# Mutating a minibinder against a DUF2059 protein

The target is a DUF2059 domain-containing protein from Xanthomonadaceae.

Target sequence: MPAVATDSAASRLAQAARFDYATKLATTLALQGHIPKANFDCVAAIPLGTYTGPIAGFIGSKLNTDEIATALSFYESPVGGKYTQYGIVQFYKLKAIPEDLTVPDIDKNEMQQIVAFSRSSAGVKLMAPDFSRGMVLAAKSAEDKELVACGYKGAL

Starting binder: MSEKKLKFLKGLISSSQSFLEHVGFPDEDDKKRAQKILKKLKKKKTADEIIKAIDDLSDDDKELLQEVFNLNAFPAGPMYTAEVYEFLEEN

Predicted structure:
Amino acid sequence: MPAVATDSAASRLAQAARFDYATKLATTLALQGHIPKANFDCVAAIPLGTYTGPIAGFIGSKLNTDEIATALSFYESPVGGKYTQYGIVQFYKLKAIPEDLTVPDIDKNEMQQIVAFSRSSAGVKLMAPDFSRGMVLAAKSAEDKELVACGYKGAL
Amino acid sequence: MSEKKLKFLKGLISSSQSFLEHVGFPDEDDKKRAQKILKKLKKKKTADEIIKAIDDLSDDDKELLQEVFNLNAFPAGPMYTAEVYEFLEEN
Repeated sequence: MPAVATDSAASRLAQAARFDYATKLATTLALQGHIPKANFDCVAAIPLGTYTGPIAGFIGSKLNTDEIATALSFYESPVGGKYTQYGIVQFYKLKAIPEDLTVPDIDKNEMQQIVAFSRSSAGVKLMAPDFSRGMVLAAKSAEDKELVACGYKGAL
Repeated sequence: MSEKKLKFLKGLISSSQSFLEHVGFPDEDDKKRAQKILKKLKKKKTADEIIKAIDDLSDDDKELLQEVFNLNAFPAGPMYTAEVYEFLEEN
């Protein structure tokens, strides 16, 4: 019987928390309006899976099985989904990008759940700035290969 | 250049203030302490002044501020990190 690897759970976490989506979005927004449209369309078409694998590998290198399970329980919950959406909406607002995005209504009880997760062993690791940097760096080699295929060298 | 850095830092400060107001914080004294720090940082006029003010904080205040930034910047963390790389490369 094949063992379910931590990578499989780590892959689910990367997707549920939208770490792969956010990493791709950061690249897409950095290039938008700065390169020819045809090249940008190529970059925008890079499969999300390009980011999921390397990020899952990084997650698995830093979090143990119990920490990944704790994080999955949070991010796959309704509160975790609201928190993820809140973060995306806040990023678009920070960039002053006009998007018709729904701001989730998060009440005090839900916010206490978010803060409680942030203080768990998993949350402390995931929410540290170094962790986000690690995820971006983990995906960089695969991303650069796709960017070169779309016509760029050292674009970022 | 310092315009992009200042805009980014001011945005992070403002969103952190909104987070503390909207979400709260488990320890009320820590919440008030973080709010005081953020208010002071918001008054600064340049990115260099904000960074210096952060550097001058006690270790305990830096730790609290970092926790608040992490809570607020996550899950957009990868996007913030990419922005910082681009910014630093221009320096």

All structures and binding effects described here are computed predictions, not measurements.

## Round 1: E67A

Problem. Binder E67, in helix 4, forms a salt bridge with target R119. What would you expect E67A to do to binding strength?

Solution. Probably weaken it. The mutant has no reliable predicted pose. Alanine cannot pair with arginine, so the salt bridge likely helps anchor the binder. E67 stays.

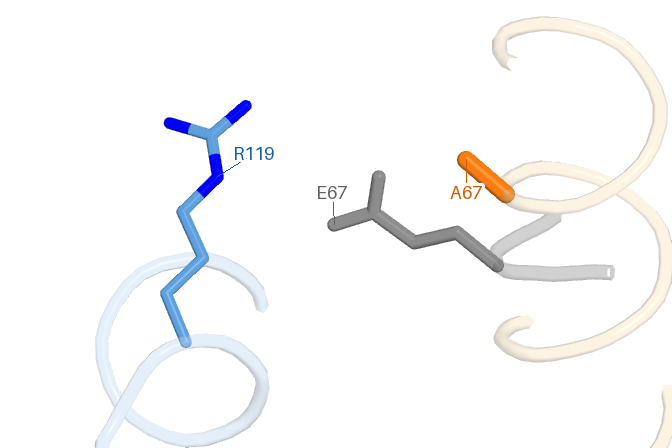
E67A near target R119, with the old side chain gray, the new one orange and target residues blue. Throughout, dashed lines are the polar contacts of just the one model drawn; the text goes by what most predictions agree on, which may be fewer bonds.

## Round 2: F8E

Problem. Binder F8, in helix 1, only grazes target L94. Is F8E a good or bad idea for binding?

Solution. Neither, really: predicted binding holds steady. Glutamate also grazes L94, although binder F74, P75 and A76 each lose a packing contact. The position seems peripheral, and the mutation is not kept.

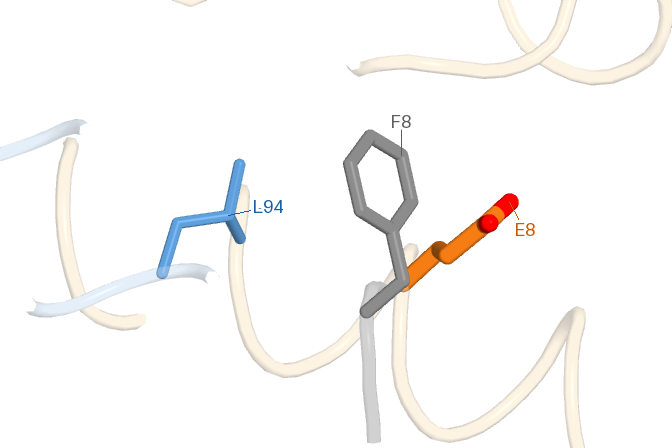
F8E beside target L94.

## Round 3: E86K

Problem. Binder E86, in helix 5, has no lasting target contact. What does E86K do to the interaction?

Solution. Nothing notable is predicted. Lysine finds no steady partner either, which probably explains why reversing the charge matters so little. The starting design remains the best design so far.

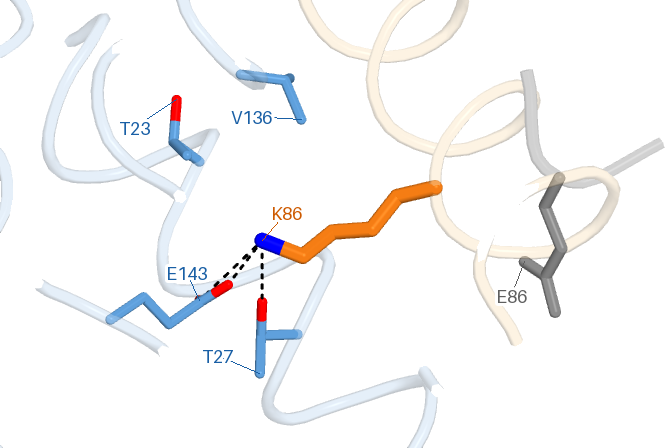
E86K with target T23, T27, V136 and E143, the old binder overlaid on the new pose.

## Round 4: F74R

Problem. Binder F74, in helix 4, packs against target F19, Y75, Y83 and M127, and its backbone hydrogen-bonds to Y83. How would you expect F74R to affect binding?

Solution. It probably weakens it, and no dependable pose emerges. Burying a charge among aromatic rings and a methionine is likely costly. F74 stays.

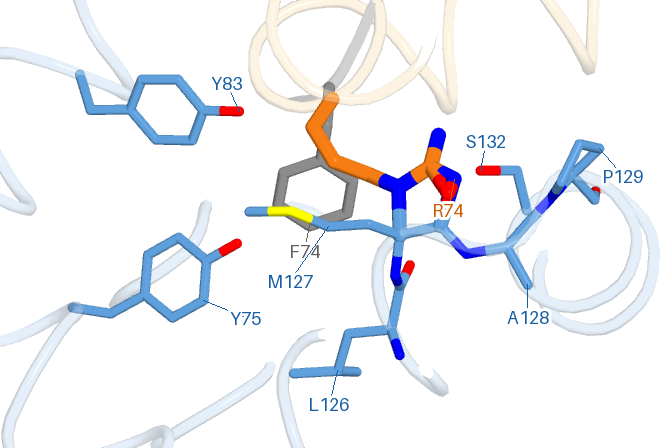
F74R among target Y75, Y83, L126, M127, A128, P129 and S132.

## Round 5: P75A

Problem. Binder P75, in helix 4, rests against target Y83, T84 and G87. Is P75A a good or bad idea?

Solution. A good idea: predicted affinity rises. A75 packs against target Y83 and Y86 and makes a backbone hydrogen bond to Y83. Binder L71 gains packing against target M127, and binder Y85 a hydrogen bond to the M127 backbone, while binder E83 loses its salt bridge to target K95.

Replacing proline removes a rigid ring and frees a backbone NH, which may let this stretch settle better against the target. P75A joins the best design so far.

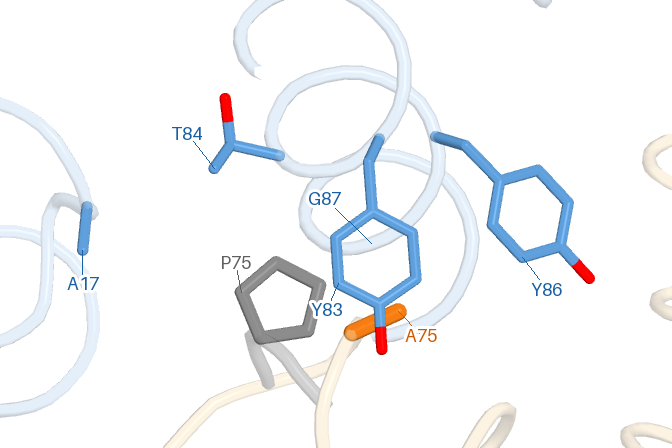
P75A with target A17, Y83, T84, Y86 and G87.

## Round 6: A82S

Problem. Binder A82, in helix 5, packs against target R133. What does A82S do to the interaction?

Solution. It is predicted to loosen it, leaving no trustworthy pose. Alanine may suit the nonpolar stem of the arginine better than a hydroxyl does, and serine is also less favorable in helices. A82 stays.

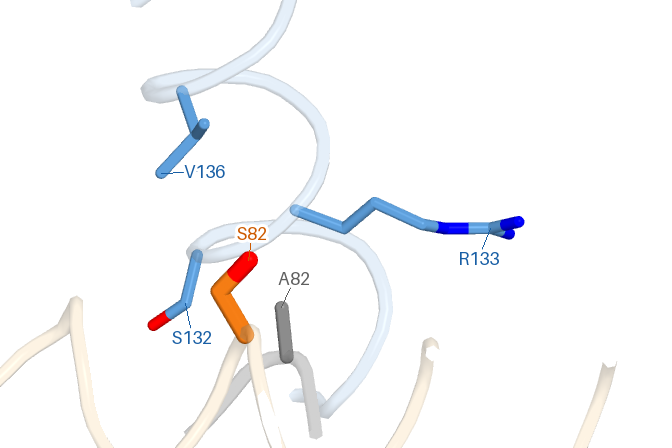
A82S near target S132, R133 and V136.

## Round 7: N72H

Problem. Binder N72, in helix 4, just brushes target Y86. What effect, if any, would you expect from N72H?

Solution. Probably weaker binding. Histidine packs against target Q90, and binder F19 reaches target M111. However, binder A75 loses its backbone hydrogen bond to target Y83, and binder Y80 leaves target F91. The larger ring may nudge its neighbors out of place. The mutation is dropped.

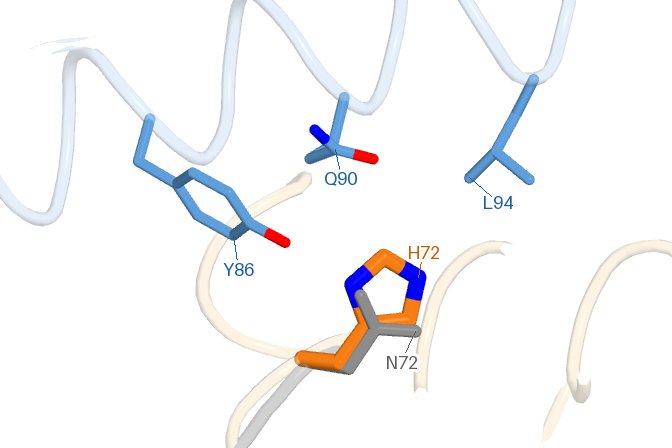
N72H with target Y86, Q90 and L94.

## Round 8: A76S

Problem. Binder A76, in helix 4, sits against target F91. Is A76S a good or bad idea?

Solution. A bad idea: predicted binding drops. Serine only skims target G87, Q90, F91 and L94. Some contacts form elsewhere, but binder F74, Y80 and A82 lose their packing against target F19, F91 and R133, respectively. The aromatic F91 probably prefers a nonpolar neighbor, and A76 stays.

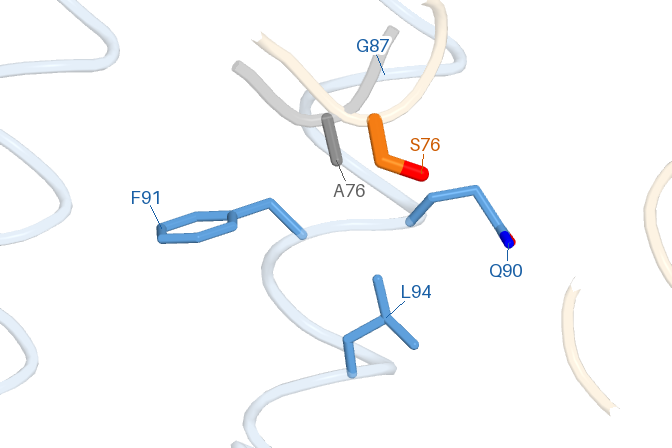
A76S facing target G87, Q90, F91 and L94.

## Round 9: A76N

Problem. Binder A76 again starts against target F91. What does the larger asparagine of A76N do to the interaction?

Solution. It loosens the modelled interaction. Asparagine packs against target Q90 and hydrogen-bonds to the F91 backbone. Despite further gains elsewhere, binder A75 loses its bond to target Y83, and binder P78 leaves target S132. Both polar replacements suggest that this spot suits a small nonpolar group, so alanine remains.

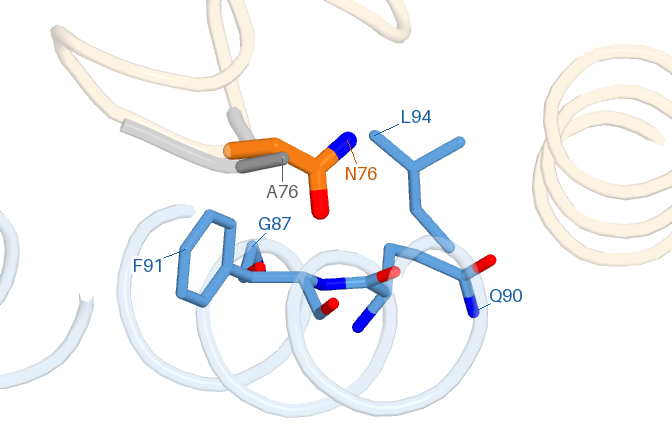
A76N facing target G87, Q90, F91 and L94.

## Round 10: Y85M

Problem. Binder Y85, in helix 5, hydrogen-bonds to the backbone of target M127 and lies against target A128 and P129. What would you expect Y85M to do to binding?

Solution. Probably weaken it. No convincing pose is found. Methionine lacks both the hydroxyl and the flat ring, and either could matter for holding this target loop. Y85 stays.

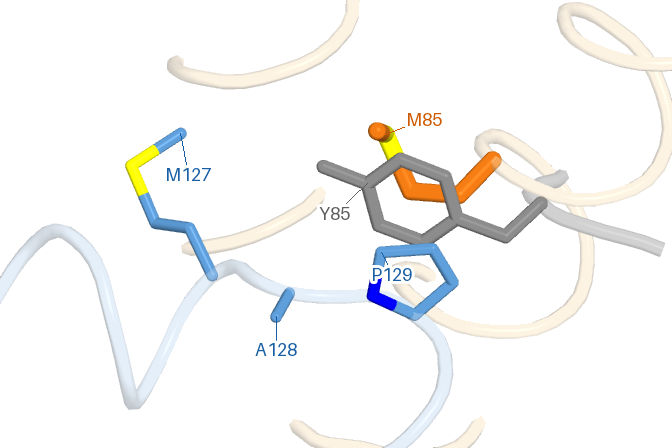
Y85M beside target M127, A128 and P129.

## Round 11: V23A

Problem. Binder V23, in helix 1, packs against target Y86 and I106. Is V23A a good or bad idea?

Solution. A bad idea, as computed binding falls. Alanine scarcely reaches target I106 and M111. Binder H22 and G24 gain backbone hydrogen bonds with I106, and binder F19 meets M111, but binder A75 loses its bond to target Y83. Valine likely fills a hydrophobic space that alanine cannot, and it is retained.

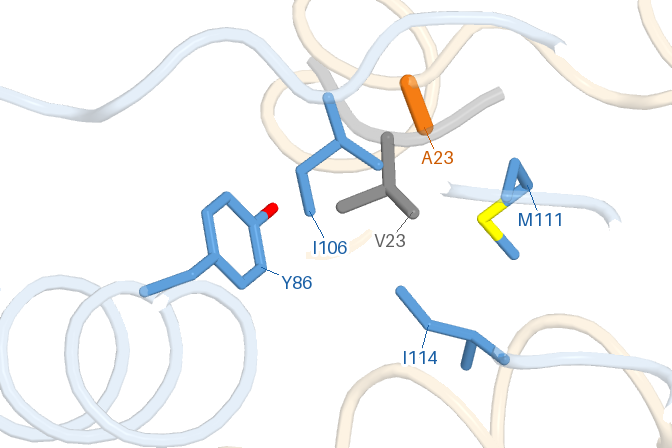
V23A with target Y86, I106, M111 and I114.

## Round 12: G77F

Problem. Binder G77, in the loop between helices 4 and 5, lightly touches target A22. What does G77F do to the interaction?

Solution. It is expected to loosen it, with no reliable pose. There may be no room for a ring, or the turn may need glycine's backbone freedom. G77 stays.

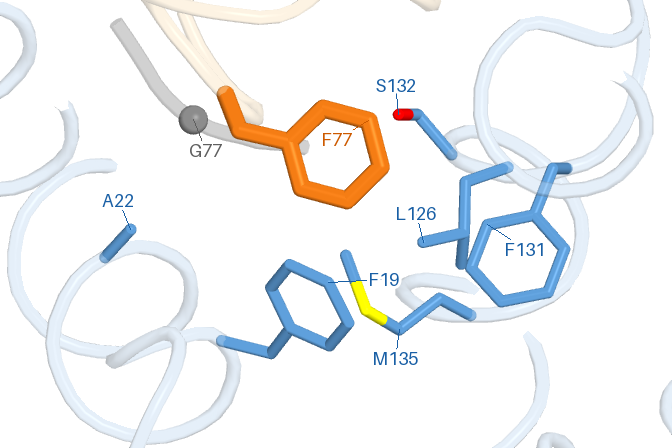
G77F among target F19, A22, L126, F131, S132 and M135.

## Round 13: N72D

Problem. Binder N72 makes only glancing contact with target Y86. How would you expect N72D to affect binding strength?

Solution. It probably strengthens it greatly. Aspartate hydrogen-bonds to Y86, with no contacts gained or lost elsewhere. It is about the size of asparagine, but its carboxylate is a stronger acceptor for a tyrosine hydroxyl. It thus seems to add a bond without the disturbance that histidine causes. The best design so far now carries P75A and N72D.

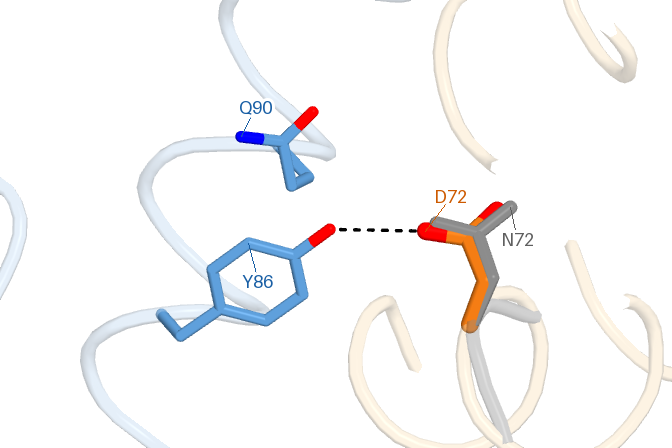
N72D with target Y86 and Q90.

## Round 14: F74Y

Problem. Binder F74 now packs against target F19, L126 and M127. Is adding a hydroxyl through F74Y a good or bad idea?

Solution. A bad idea: predicted binding drops sharply. Tyrosine keeps those contacts, adds target Y75 and Y83, and hydrogen-bonds to Y75. Other contacts also appear, but binder A75 loses its bond to target Y83, and binder P78 leaves target S132. Accommodating the hydroxyl may displace the neighboring backbone, so more contacts need not mean a better fit. F74 stays.

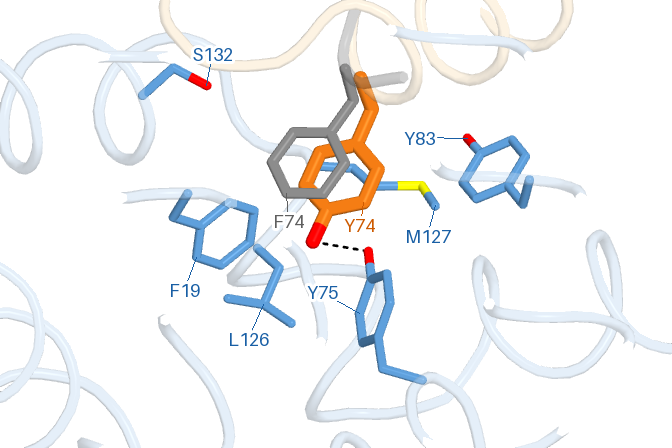
F74Y among target F19, Y75, Y83, L126, M127 and S132.

## Round 15: F74Q

Problem. Starting again from binder F74 against target F19, L126 and M127, what does F74Q do to the interaction?

Solution. It greatly loosens the predicted interaction. Glutamine retains only M127, and a new salt bridge from binder E89 to target R133 does not compensate. Together, arginine, tyrosine and glutamine suggest that this pocket wants a wholly nonpolar side chain. Phenylalanine is kept.

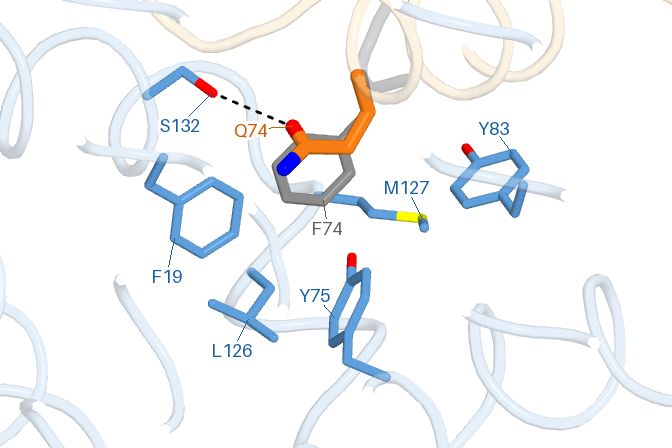
F74Q among target F19, Y75, Y83, L126, M127 and S132.

## Round 16: E83V

Problem. Binder E83, in helix 5, has no steady target contact in the best design so far. What would you expect E83V to do, if anything?

Solution. It probably weakens binding greatly, and no credible pose remains. The contacts do not explain this, although branched valine may destabilize the helix. E83 stays.

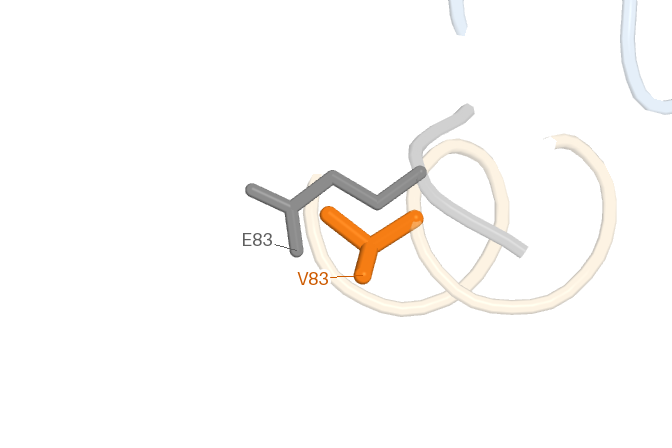
E83V, with no target residue close enough to draw.

## Round 17: G24K

Problem. Binder G24, in the loop after helix 1, just grazes target M111. Is G24K a good or bad idea?

Solution. A bad idea: modelled binding drops, and the pose shifts. K24 forms a backbone hydrogen bond with target I106 and packs against target D107 and K108. Helix 1 gains contacts with target Q90, L94 and A96, but binder F19 loses its hydrogen bond and packing with target Y86, and binder P26 leaves target M111. The long side chain may force a less favorable placement. G24 stays.

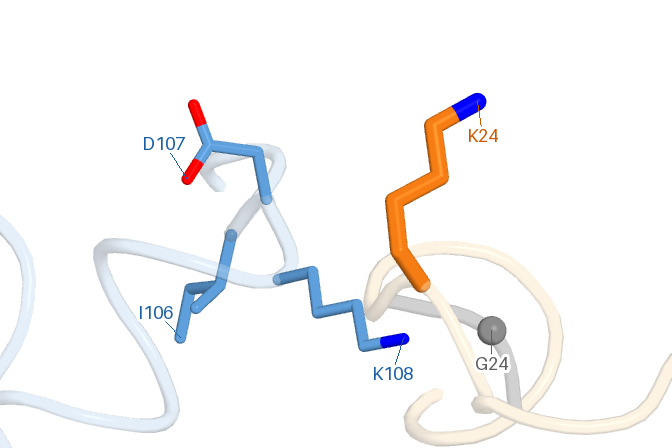
G24K with target I106, D107 and K108, the old binder overlaid on the new pose.

## The resulting design

The best design overall carries P75A and N72D. It has a confidently modelled interface and is predicted to bind far better than the start.

Final binder: MSEKKLKFLKGLISSSQSFLEHVGFPDEDDKKRAQKILKKLKKKKTADEIIKAIDDLSDDDKELLQEVFNLDAFAAGPMYTAEVYEFLEEN

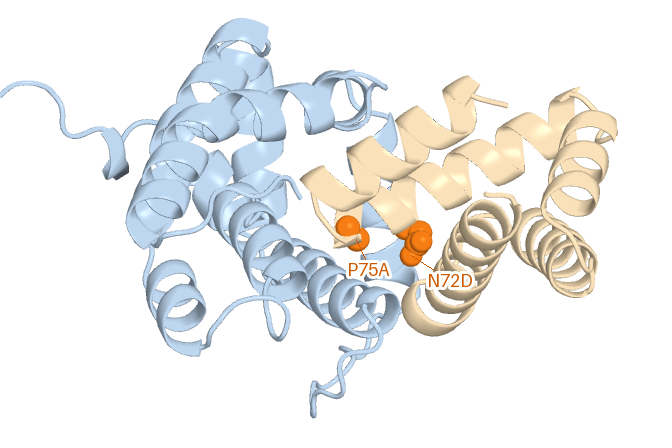
The final complex, with the target pale blue, the binder pale orange and the side chains that differ from the start as orange spheres.

## What this target wants from a binder

The predictions favor a largely hydrophobic interface, carried by binder helices 4 and 5 and secured by a few polar bonds. Binder position 74 wants phenylalanine against target F19, L126 and M127. Position 72 favors a compact acceptor, aspartate, for target Y86. Alanine suits position 75, where the backbone bonds to target Y83, and positions 76 and 82, against target F91 and R133.

Around these, the models favor binder E67 paired with target R119, binder Y85 against target M127 to P129, and binder V23 against target Y86 and I106. Binder F19, L71 and P78 through T81 also contribute contacts, though no mutation tests them.

The predictions argue against polar replacements at binder positions 74, 76 and 82, bulk at 72, large side chains in place of G24 or G77, and valine at 83. Above all, they discourage adding contacts at the cost of established ones: several designs with weaker predicted binding gain new contacts while losing the backbone bond from binder A75 to target Y83.